# Mutating a nanobody against an Alicyclobacillus OmpR/PhoB-type domain-containing protein

Target sequence: MRSGKEILLSDMEFRLLDELFRKRNQIVPTSDLIYALWNTVPTACRANLANLIYRLRNHLGDRSLIVSVHGVGYMLRVSQDYLERIVNQMVTMVVA

Starting nanobody, numbered sequentially along the chain: EVQLVESGGGLVQAGGSLRLSCVASGITGSINFMAWYRQPPGNERDWVATIVYEFTKYADSVKGRFTVSRDNAKNTLYLQMNSLEPEDTATYYCWDFYRNIWGQGTLVTVSS

Predicted complex (target, then binder):
Amino acid sequence: MRSGKEILLSDMEFRLLDELFRKRNQIVPTSDLIYALWNTVPTACRANLANLIYRLRNHLGDRSLIVSVHGVGYMLRVSQDYLERIVNQMVTMVVA
Amino acid sequence: EVQLVESGGGLVQAGGSLRLSCVASGITGSINFMAWYRQPPGNERDWVATIVYEFTKYADSVKGRFTVSRDNAKNTLYLQMNSLEPEDTATYYCWDFYRNIWGQGTLVTVSS
């Protein structure tokens, strides 16, 4: 059983998070993200990526974690505070 | 459908070692946000260790004795347990945070 705070990530949200985390604190170009997620040219999936970024931001619970750089790409900000917050959420789960 | 299956539990003498495995099946992504919990007989489920990508954190009671690790190629989470004590006797569970799934558990019994 989950506590009332848990948010499930879809498979695509998980894959996006993995790509951003691999190059955390660095801007990942939109073209690289689209290729990694859909194995296609950048113009085919820009709206899909934007929607996926929006959903991931909401599910992570802090919209500032993913920085948009217009015309370039996206970056996941990973700090000690971020890591501590995630780990603490995982430690405090209530199990029924 | 994603499933987690723990294995590697058993009976071991105090001071001994065991390595637990948690195999994730039915996933298309990685297992990057994982934890181990344990439930001693007659007690609540307690947190043991957490791994987020390459970052780890441990309960004070197991620091220095237990090591969590992951092999993404095999979608397998490990818990290496060294210098086991009778107080480590419990059913051990792995947990995938963002998918919110638990394994069925594997029993570890440490005899004095």

All structures and outcomes described here came from computational prediction rather than measurement.

## Round 1: R99A

R99A caused a large fall in predicted affinity. Arg99, in the nanobody's CDR3, had rested against the target's Phe14, and the alanine variant could not be placed on the target with confidence. A methyl group probably could not cover the aromatic ring as arginine's long side chain had. The starting design remained the parent.

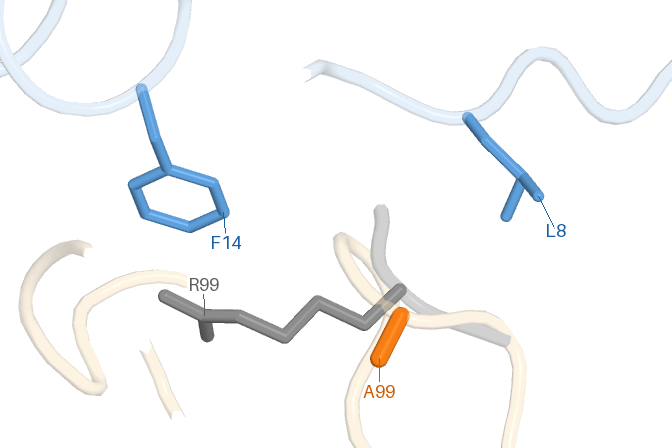
R99A laid onto the parent's pose near target Leu8 and Phe14, with the old side chain gray, the new one orange and target residues blue. Here and below, any dashes link polar atoms that lie close in one sampled model; the discussion ignores those that don't recur across predictions.

## Round 2: Y98R

Y98R was predicted to destabilize the complex and was not kept. Tyr98 in CDR3 had packed against target Leu9 and Phe14 and formed a backbone-to-backbone hydrogen bond with Leu9. Arginine still touched Phe14 and made a salt bridge to target Asp11, but it left Leu9. The pose shifted, and CDR1 lost its hydrogen bonds to target Asp11 and Asp18. The new charge pair apparently did not repay these losses.

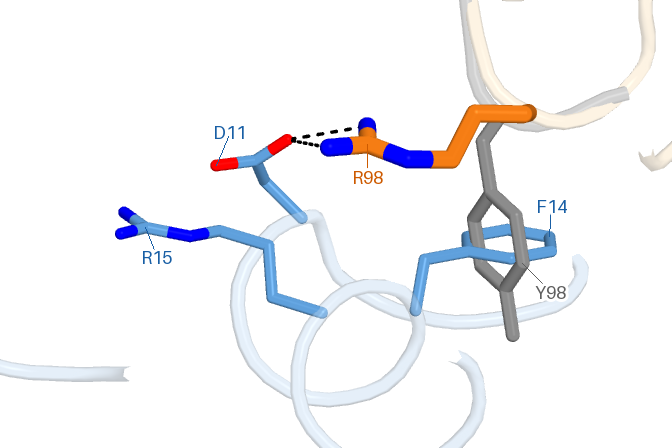
Y98R near target Asp11, Phe14 and Arg15, with the old binder laid onto the new pose.

## Round 3: A35G

Predicted affinity was essentially unchanged by A35G, so the parent stayed. Both alanine and glycine at this CDR1 position only grazed target Met90, suggesting that the methyl group contributed little. The nanobody's Tyr37 lost a hydrogen bond to the backbone of target Val91 at no evident cost.

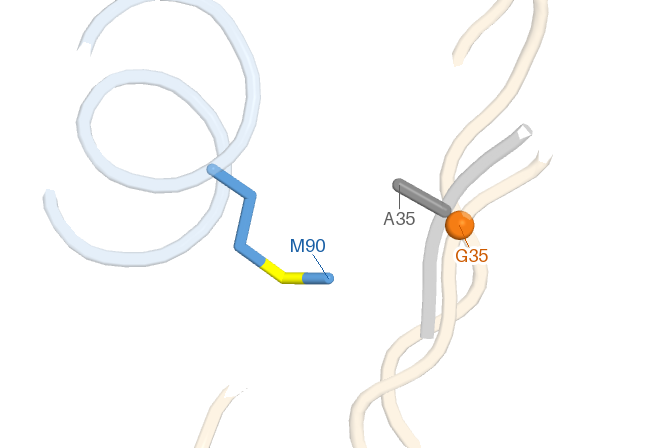
A35G beside target Met90.

## Round 4: F33K

With F33K, predicted affinity fell sharply, and the mutation was discarded. Phe33 in CDR1 had lain against a hydrophobic patch formed by target Phe14, Leu17, Ile86 and Met90. The lysine variant had no reliable pose, plausibly because it removed a broad ring and brought a charge to a nonpolar surface.

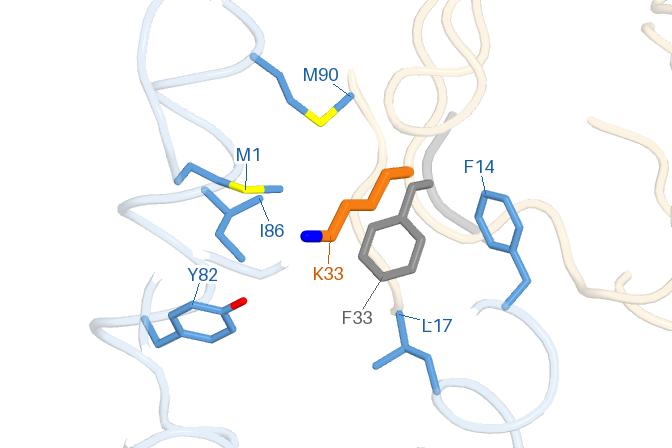
F33K among target Phe14, Leu17, Ile86 and Met90.

## Round 5: K57F/F97S

K57F/F97S was predicted to destabilize the complex severely and was dropped. Lys57 in CDR2 had leaned on target Val87 and hydrogen-bonded to Asn88, while Phe97 in CDR3 had covered target Gln89 and Met90. No trustworthy arrangement emerged for the variant. Losing either the hydrogen bond or the nonpolar cover could have mattered, but the effects could not be separated.

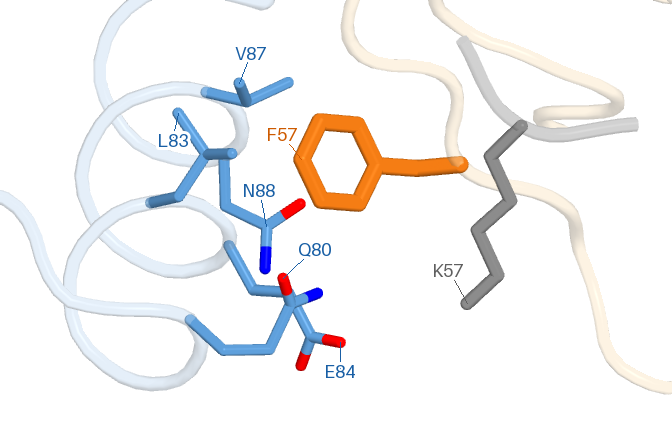
K57F near target Glu84, Val87 and Asn88.

## Round 6: E54Q/Y98G

Predicted affinity dropped steeply with E54Q/Y98G, leaving the parent in place. Glutamine removed the charge behind the salt bridge from CDR2's Glu54 to target Arg24, and glycine removed the ring that had met target Leu9 and Phe14. The variant's placement was uncertain, and either change might have been responsible.

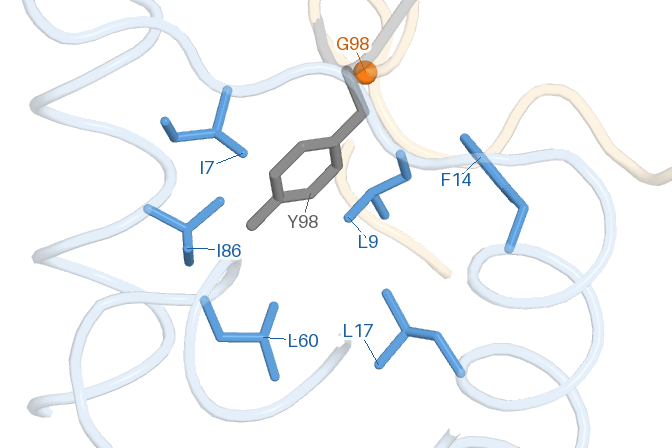
Y98G laid onto the parent's pose near target Ile7, Leu9, Phe14 and Leu17.

## Round 7: F97P/Y98F

F97P/Y98F raised predicted affinity and became the parent. Pro97 kept the contact with target Met90 and exchanged Gln89 for Met93. Phe98 preserved the backbone hydrogen bond to target Leu9 and extended its packing from Leu9 and Phe14 to Ile7 and Leu17. The nanobody's Phe33 and Val52 also reached target Phe21, although some hydrogen bonds elsewhere disappeared.

Removing the hydroxyl may have let the ring settle among nonpolar side chains, and proline may have stiffened CDR3. This round alone could not divide the credit.

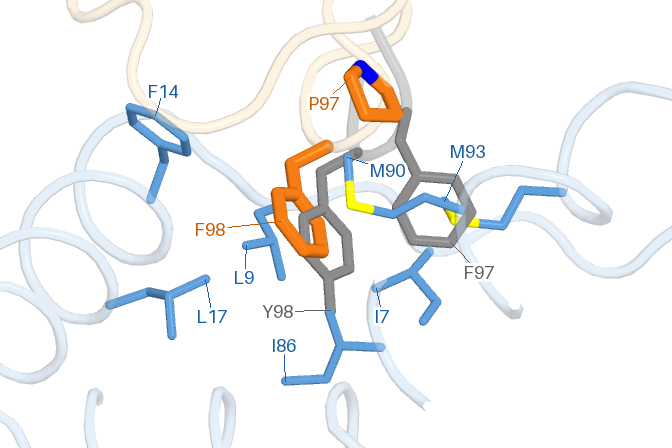
F97P/Y98F with target Ile7, Leu9, Phe14, Leu17, Met90 and Met93.

## Round 8: F98L

F98L lowered predicted affinity greatly and was rejected. Phe98 had spanned target Ile7, Leu9, Phe14 and Leu17, whereas the leucine variant found no dependable pose. Leucine is also hydrophobic, so the loss suggested that the ring's size and flat shape mattered.

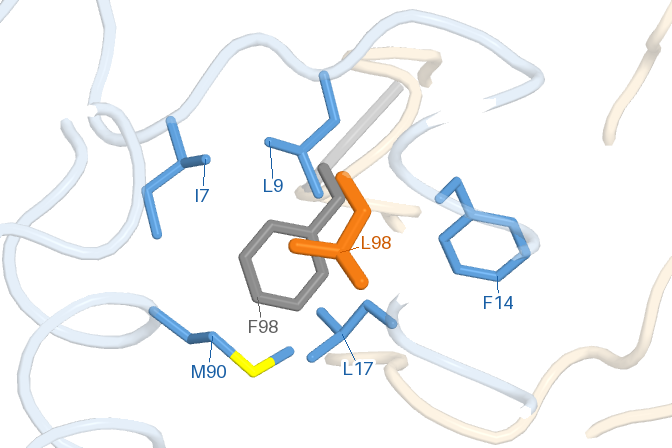
F98L near target Ile7, Leu9, Phe14 and Leu17.

## Round 9: K57Y

Predicted affinity fell with K57Y, and Lys57 was retained. Tyrosine still packed on target Val87 but did not reproduce lysine's hydrogen bond to Asn88. The nanobody's Val52 also lost touch with target Met90, while Tyr37 switched its hydrogen bond from the backbone of target Val91 to that of Met90. The ring appeared to add little to offset the losses.

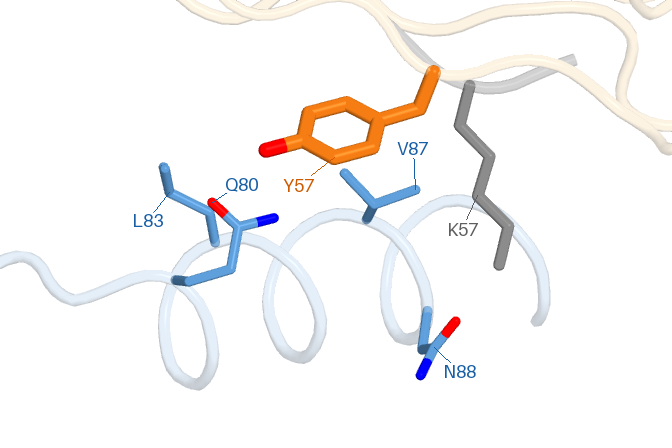
K57Y near target Val87 and Asn88.

## Round 10: W95M

W95M was predicted to stabilize the complex and was carried forward. In the parent, Trp95 of CDR3 had packed on target Met93 and Val94, yet methionine made no consistent target contact. The nanobody's Tyr37 regained its hydrogen bond to the backbone of target Met90, while Ser30 lost one to target Asp18. Removing bulk may have eased the fit, but the contacts did not clearly explain the gain.

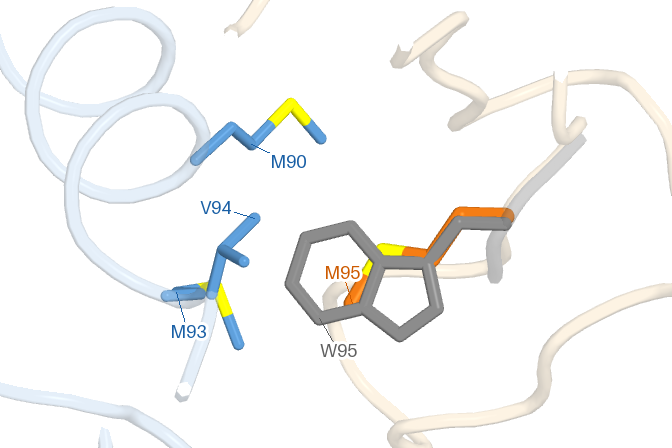
W95M near target Met90, Met93 and Val94.

## Round 11: K57Y

On the parent carrying Met95, K57Y left predicted affinity about level and was not adopted. Tyrosine again kept target Val87 and gave up the hydrogen bond to Asn88. This time the nanobody's Trp47 gained packing on target Val87 and Met90, and Ser30 recovered its bond to target Asp18, perhaps balancing the contacts lost. The cost of a mutation evidently depended on the surrounding design.

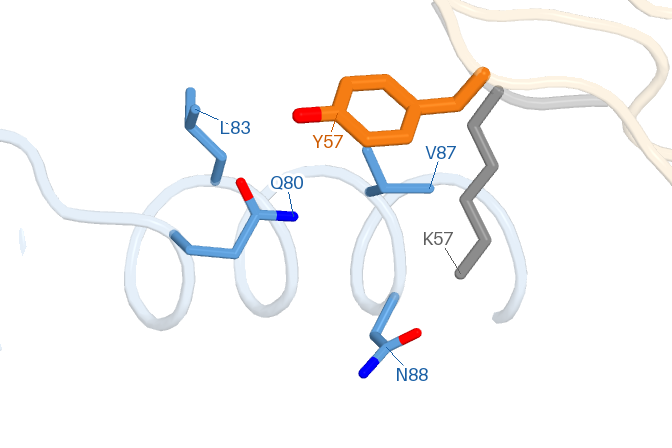
K57Y near target Leu83, Val87 and Asn88.

## Round 12: F98I

A large fall in predicted affinity followed F98I, so Phe98 stayed. Its ring had contacted target Ile7, Leu9, Phe14, Leu17 and Met90, but isoleucine yielded no convincing complex. Like leucine, this shorter, branched side chain probably could not fill the same space.

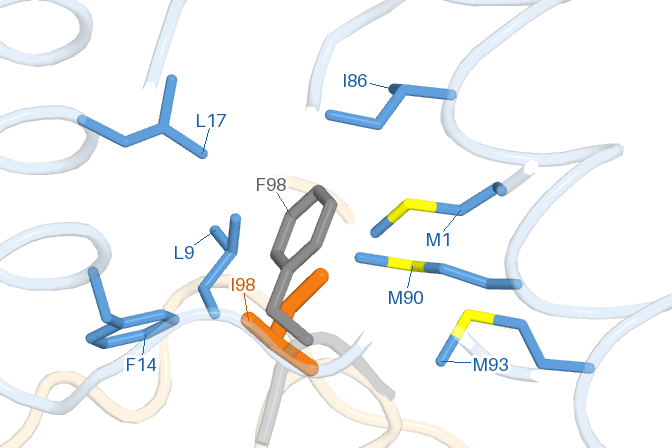
F98I among target Leu9, Phe14, Leu17 and Met90.

## Round 13: V52A

V52A was predicted to destabilize the complex strongly and was set aside. Val52 in CDR2 had touched target Phe21 and Met90, and with alanine the pose became unreliable. Trimming the side chain likely left a gap between hydrophobic surfaces.

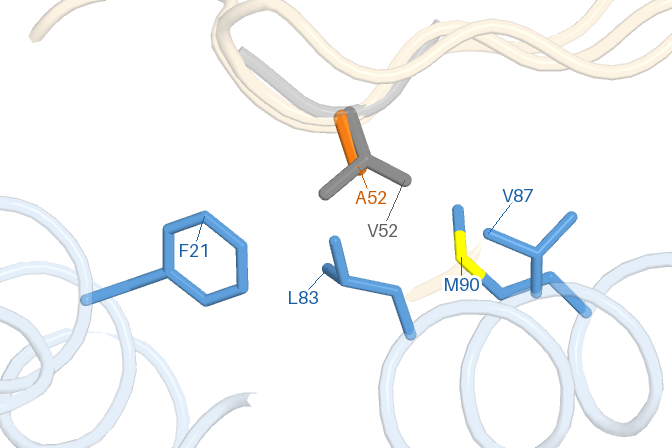
V52A near target Phe21 and Met90.

## Round 14: V52M

Predicted affinity rose with V52M, making this variant the parent. Methionine traded valine's contacts with target Phe21 and Met90 for Leu83 and Ile86. In the nanobody's framework, Trp47 gained target Val87 and Met90, and Arg45 reached target Val95. Lys57 lost its hydrogen bond to target Asn88. Together with the alanine result, this suggested room for a longer, flexible nonpolar side chain against the target's helix.

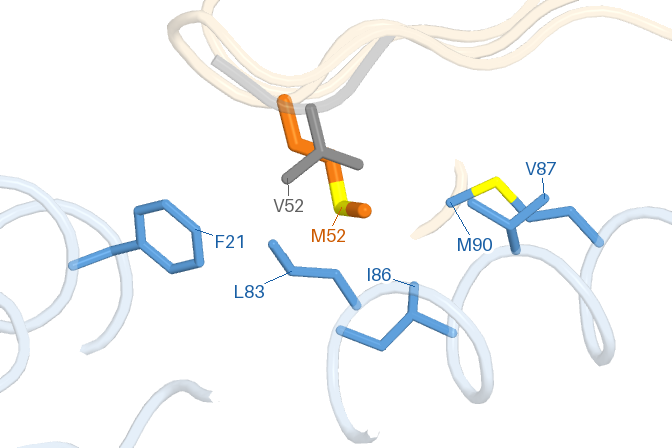
V52M with target Phe21, Leu83, Ile86 and Met90.

## Round 15: F98Y

Restoring tyrosine through F98Y sent predicted affinity far down, and the parent was kept. The ring still met target Ile7, Leu9, Phe14 and Leu17, but the Ile86 contact and the backbone hydrogen bond to Leu9 were gone. Packing by the nanobody's Arg45, Trp47 and Thr50 also diminished.

The added hydroxyl probably fitted poorly in this nonpolar pocket. That supported a role for Y98F in round 7, though in a different background.

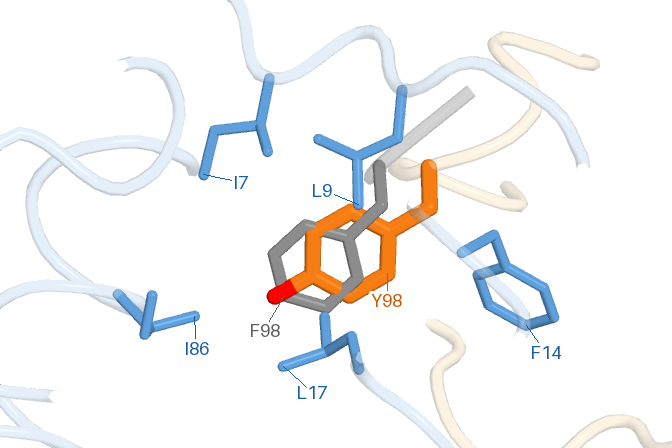
F98Y among target Ile7, Leu9, Phe14, Leu17 and Ile86.

## Round 16: S30D

S30D brought a steep decline in predicted affinity and was not retained. Ser30 in CDR1 had sat against target Phe14, whereas aspartate had no lasting contact with the target. Serine had hydrogen-bonded to target Asp18 in earlier designs, so repulsion between neighboring carboxylates was a plausible cause.

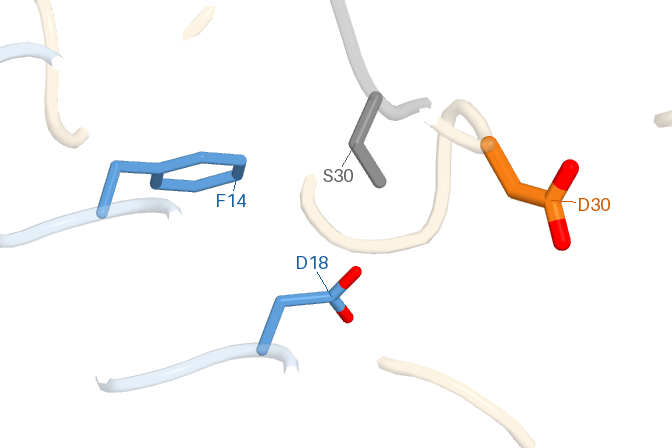
S30D near target Phe14 and Asp18.

## Round 17: F98M

F98M was predicted to destabilize the complex substantially, and the parent stood. Phenylalanine's packing on target Ile7, Leu9, Phe14, Leu17 and Ile86 gave way to an uncertain pose. Methionine had suited position 52, but here its flexible chain apparently could not replace a rigid ring.

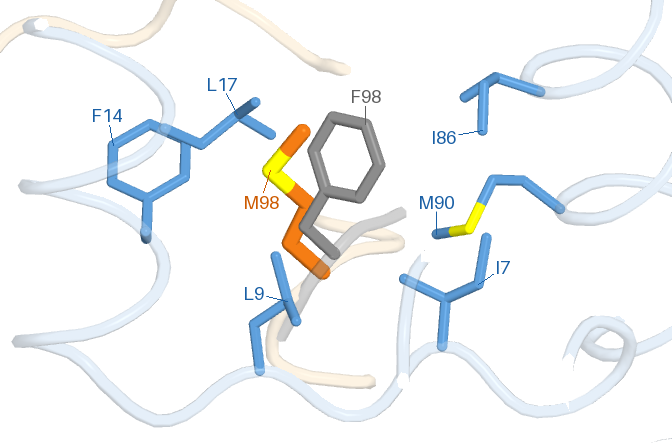
F98M near target Ile7, Leu9, Phe14, Leu17 and Ile86.

## Round 18: T28L/F55L

T28L/F55L made no appreciable difference to predicted affinity and was not taken forward. In CDR1, Leu28 kept threonine's contact with target Arg15 and added Asp11. In CDR2, Leu55 held on to target Leu83 and exchanged Val87 for Phe21, which the nanobody's Met52 also reached. Both positions may have been tolerant, or opposing effects may have cancelled.

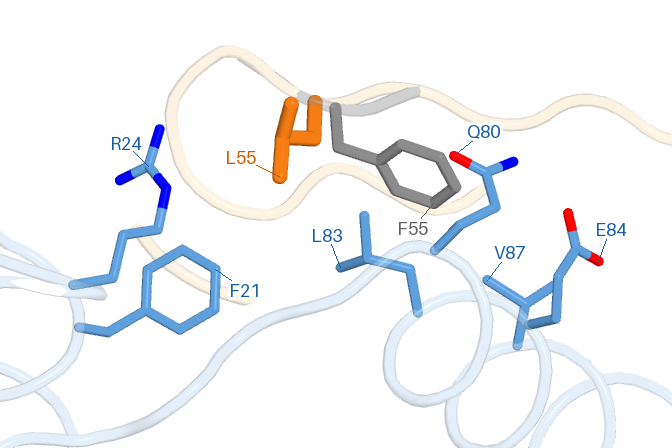
F55L near target Phe21, Leu83 and Val87.

## Round 19: F33G/R99E

Predicted affinity fell heavily with F33G/R99E, which was discarded. The parent's Phe33 had packed on target Phe14, Asp18 and Phe21, while Arg99 had touched Phe14 and formed a salt bridge with target Asp11. The variant could not be confidently positioned. Glycine removed the ring and glutamate turned an attraction into a likely repulsion, so either could have been damaging.

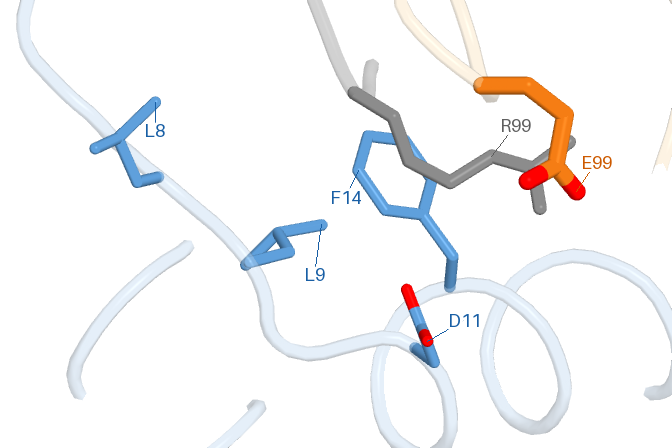
R99E near target Asp11 and Phe14.

## The final design

The best design was the parent established in round 14. It carried V52M/W95M/F97P/Y98F, had a confidently modelled interface, and far exceeded the starting nanobody in predicted affinity.

Final sequence: EVQLVESGGGLVQAGGSLRLSCVASGITGSINFMAWYRQPPGNERDWVATIMYEFTKYADSVKGRFTVSRDNAKNTLYLQMNSLEPEDTATYYCMDPFRNIWGQGTLVTVSS

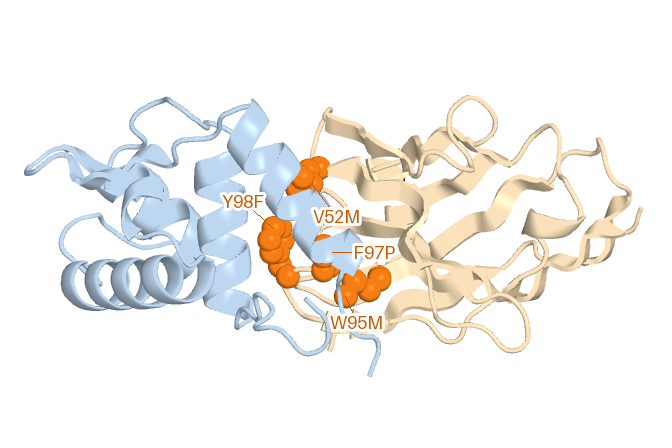
The whole final complex, with the target pale blue, the binder pale orange and the side chains that differ from the start as orange spheres.

## What this target wants from a binder

The predictions favored close hydrophobic packing supported by polar contacts. The clearest preference was for phenylalanine at nanobody position 98, against target Ile7, Leu9, Phe14, Leu17 and Ile86, with a backbone hydrogen bond to Leu9. Target Phe14 also received the nanobody's Ser30, Phe33 and Arg99. The results favored a small uncharged residue at 30, a ring at 33 and a long basic side chain at 99, where it could pair with target Asp11.

Along the target's surface from Leu83 to Val95, the predictions favored methionine over valine at nanobody position 52 and over tryptophan at 95. Pro97 covered target Met90, though it was never tested alone. The nanobody's Trp47, Thr50 and Phe55 supplied further packing, and Tyr37 hydrogen-bonded to the backbone of target Met90.

Other polar contacts in the final model joined nanobody Asn32 and Tyr53 to target Asp18, Glu54 to target Arg24, and Lys57 to target Glu84. Their individual worth was less certain, and tyrosine at 57 never improved on lysine.

The predictions argued against a hydroxyl, a charge or an aliphatic replacement at nanobody position 98, lysine at 33, aspartate at 30, and shortening the side chain at 52 or 99 to alanine.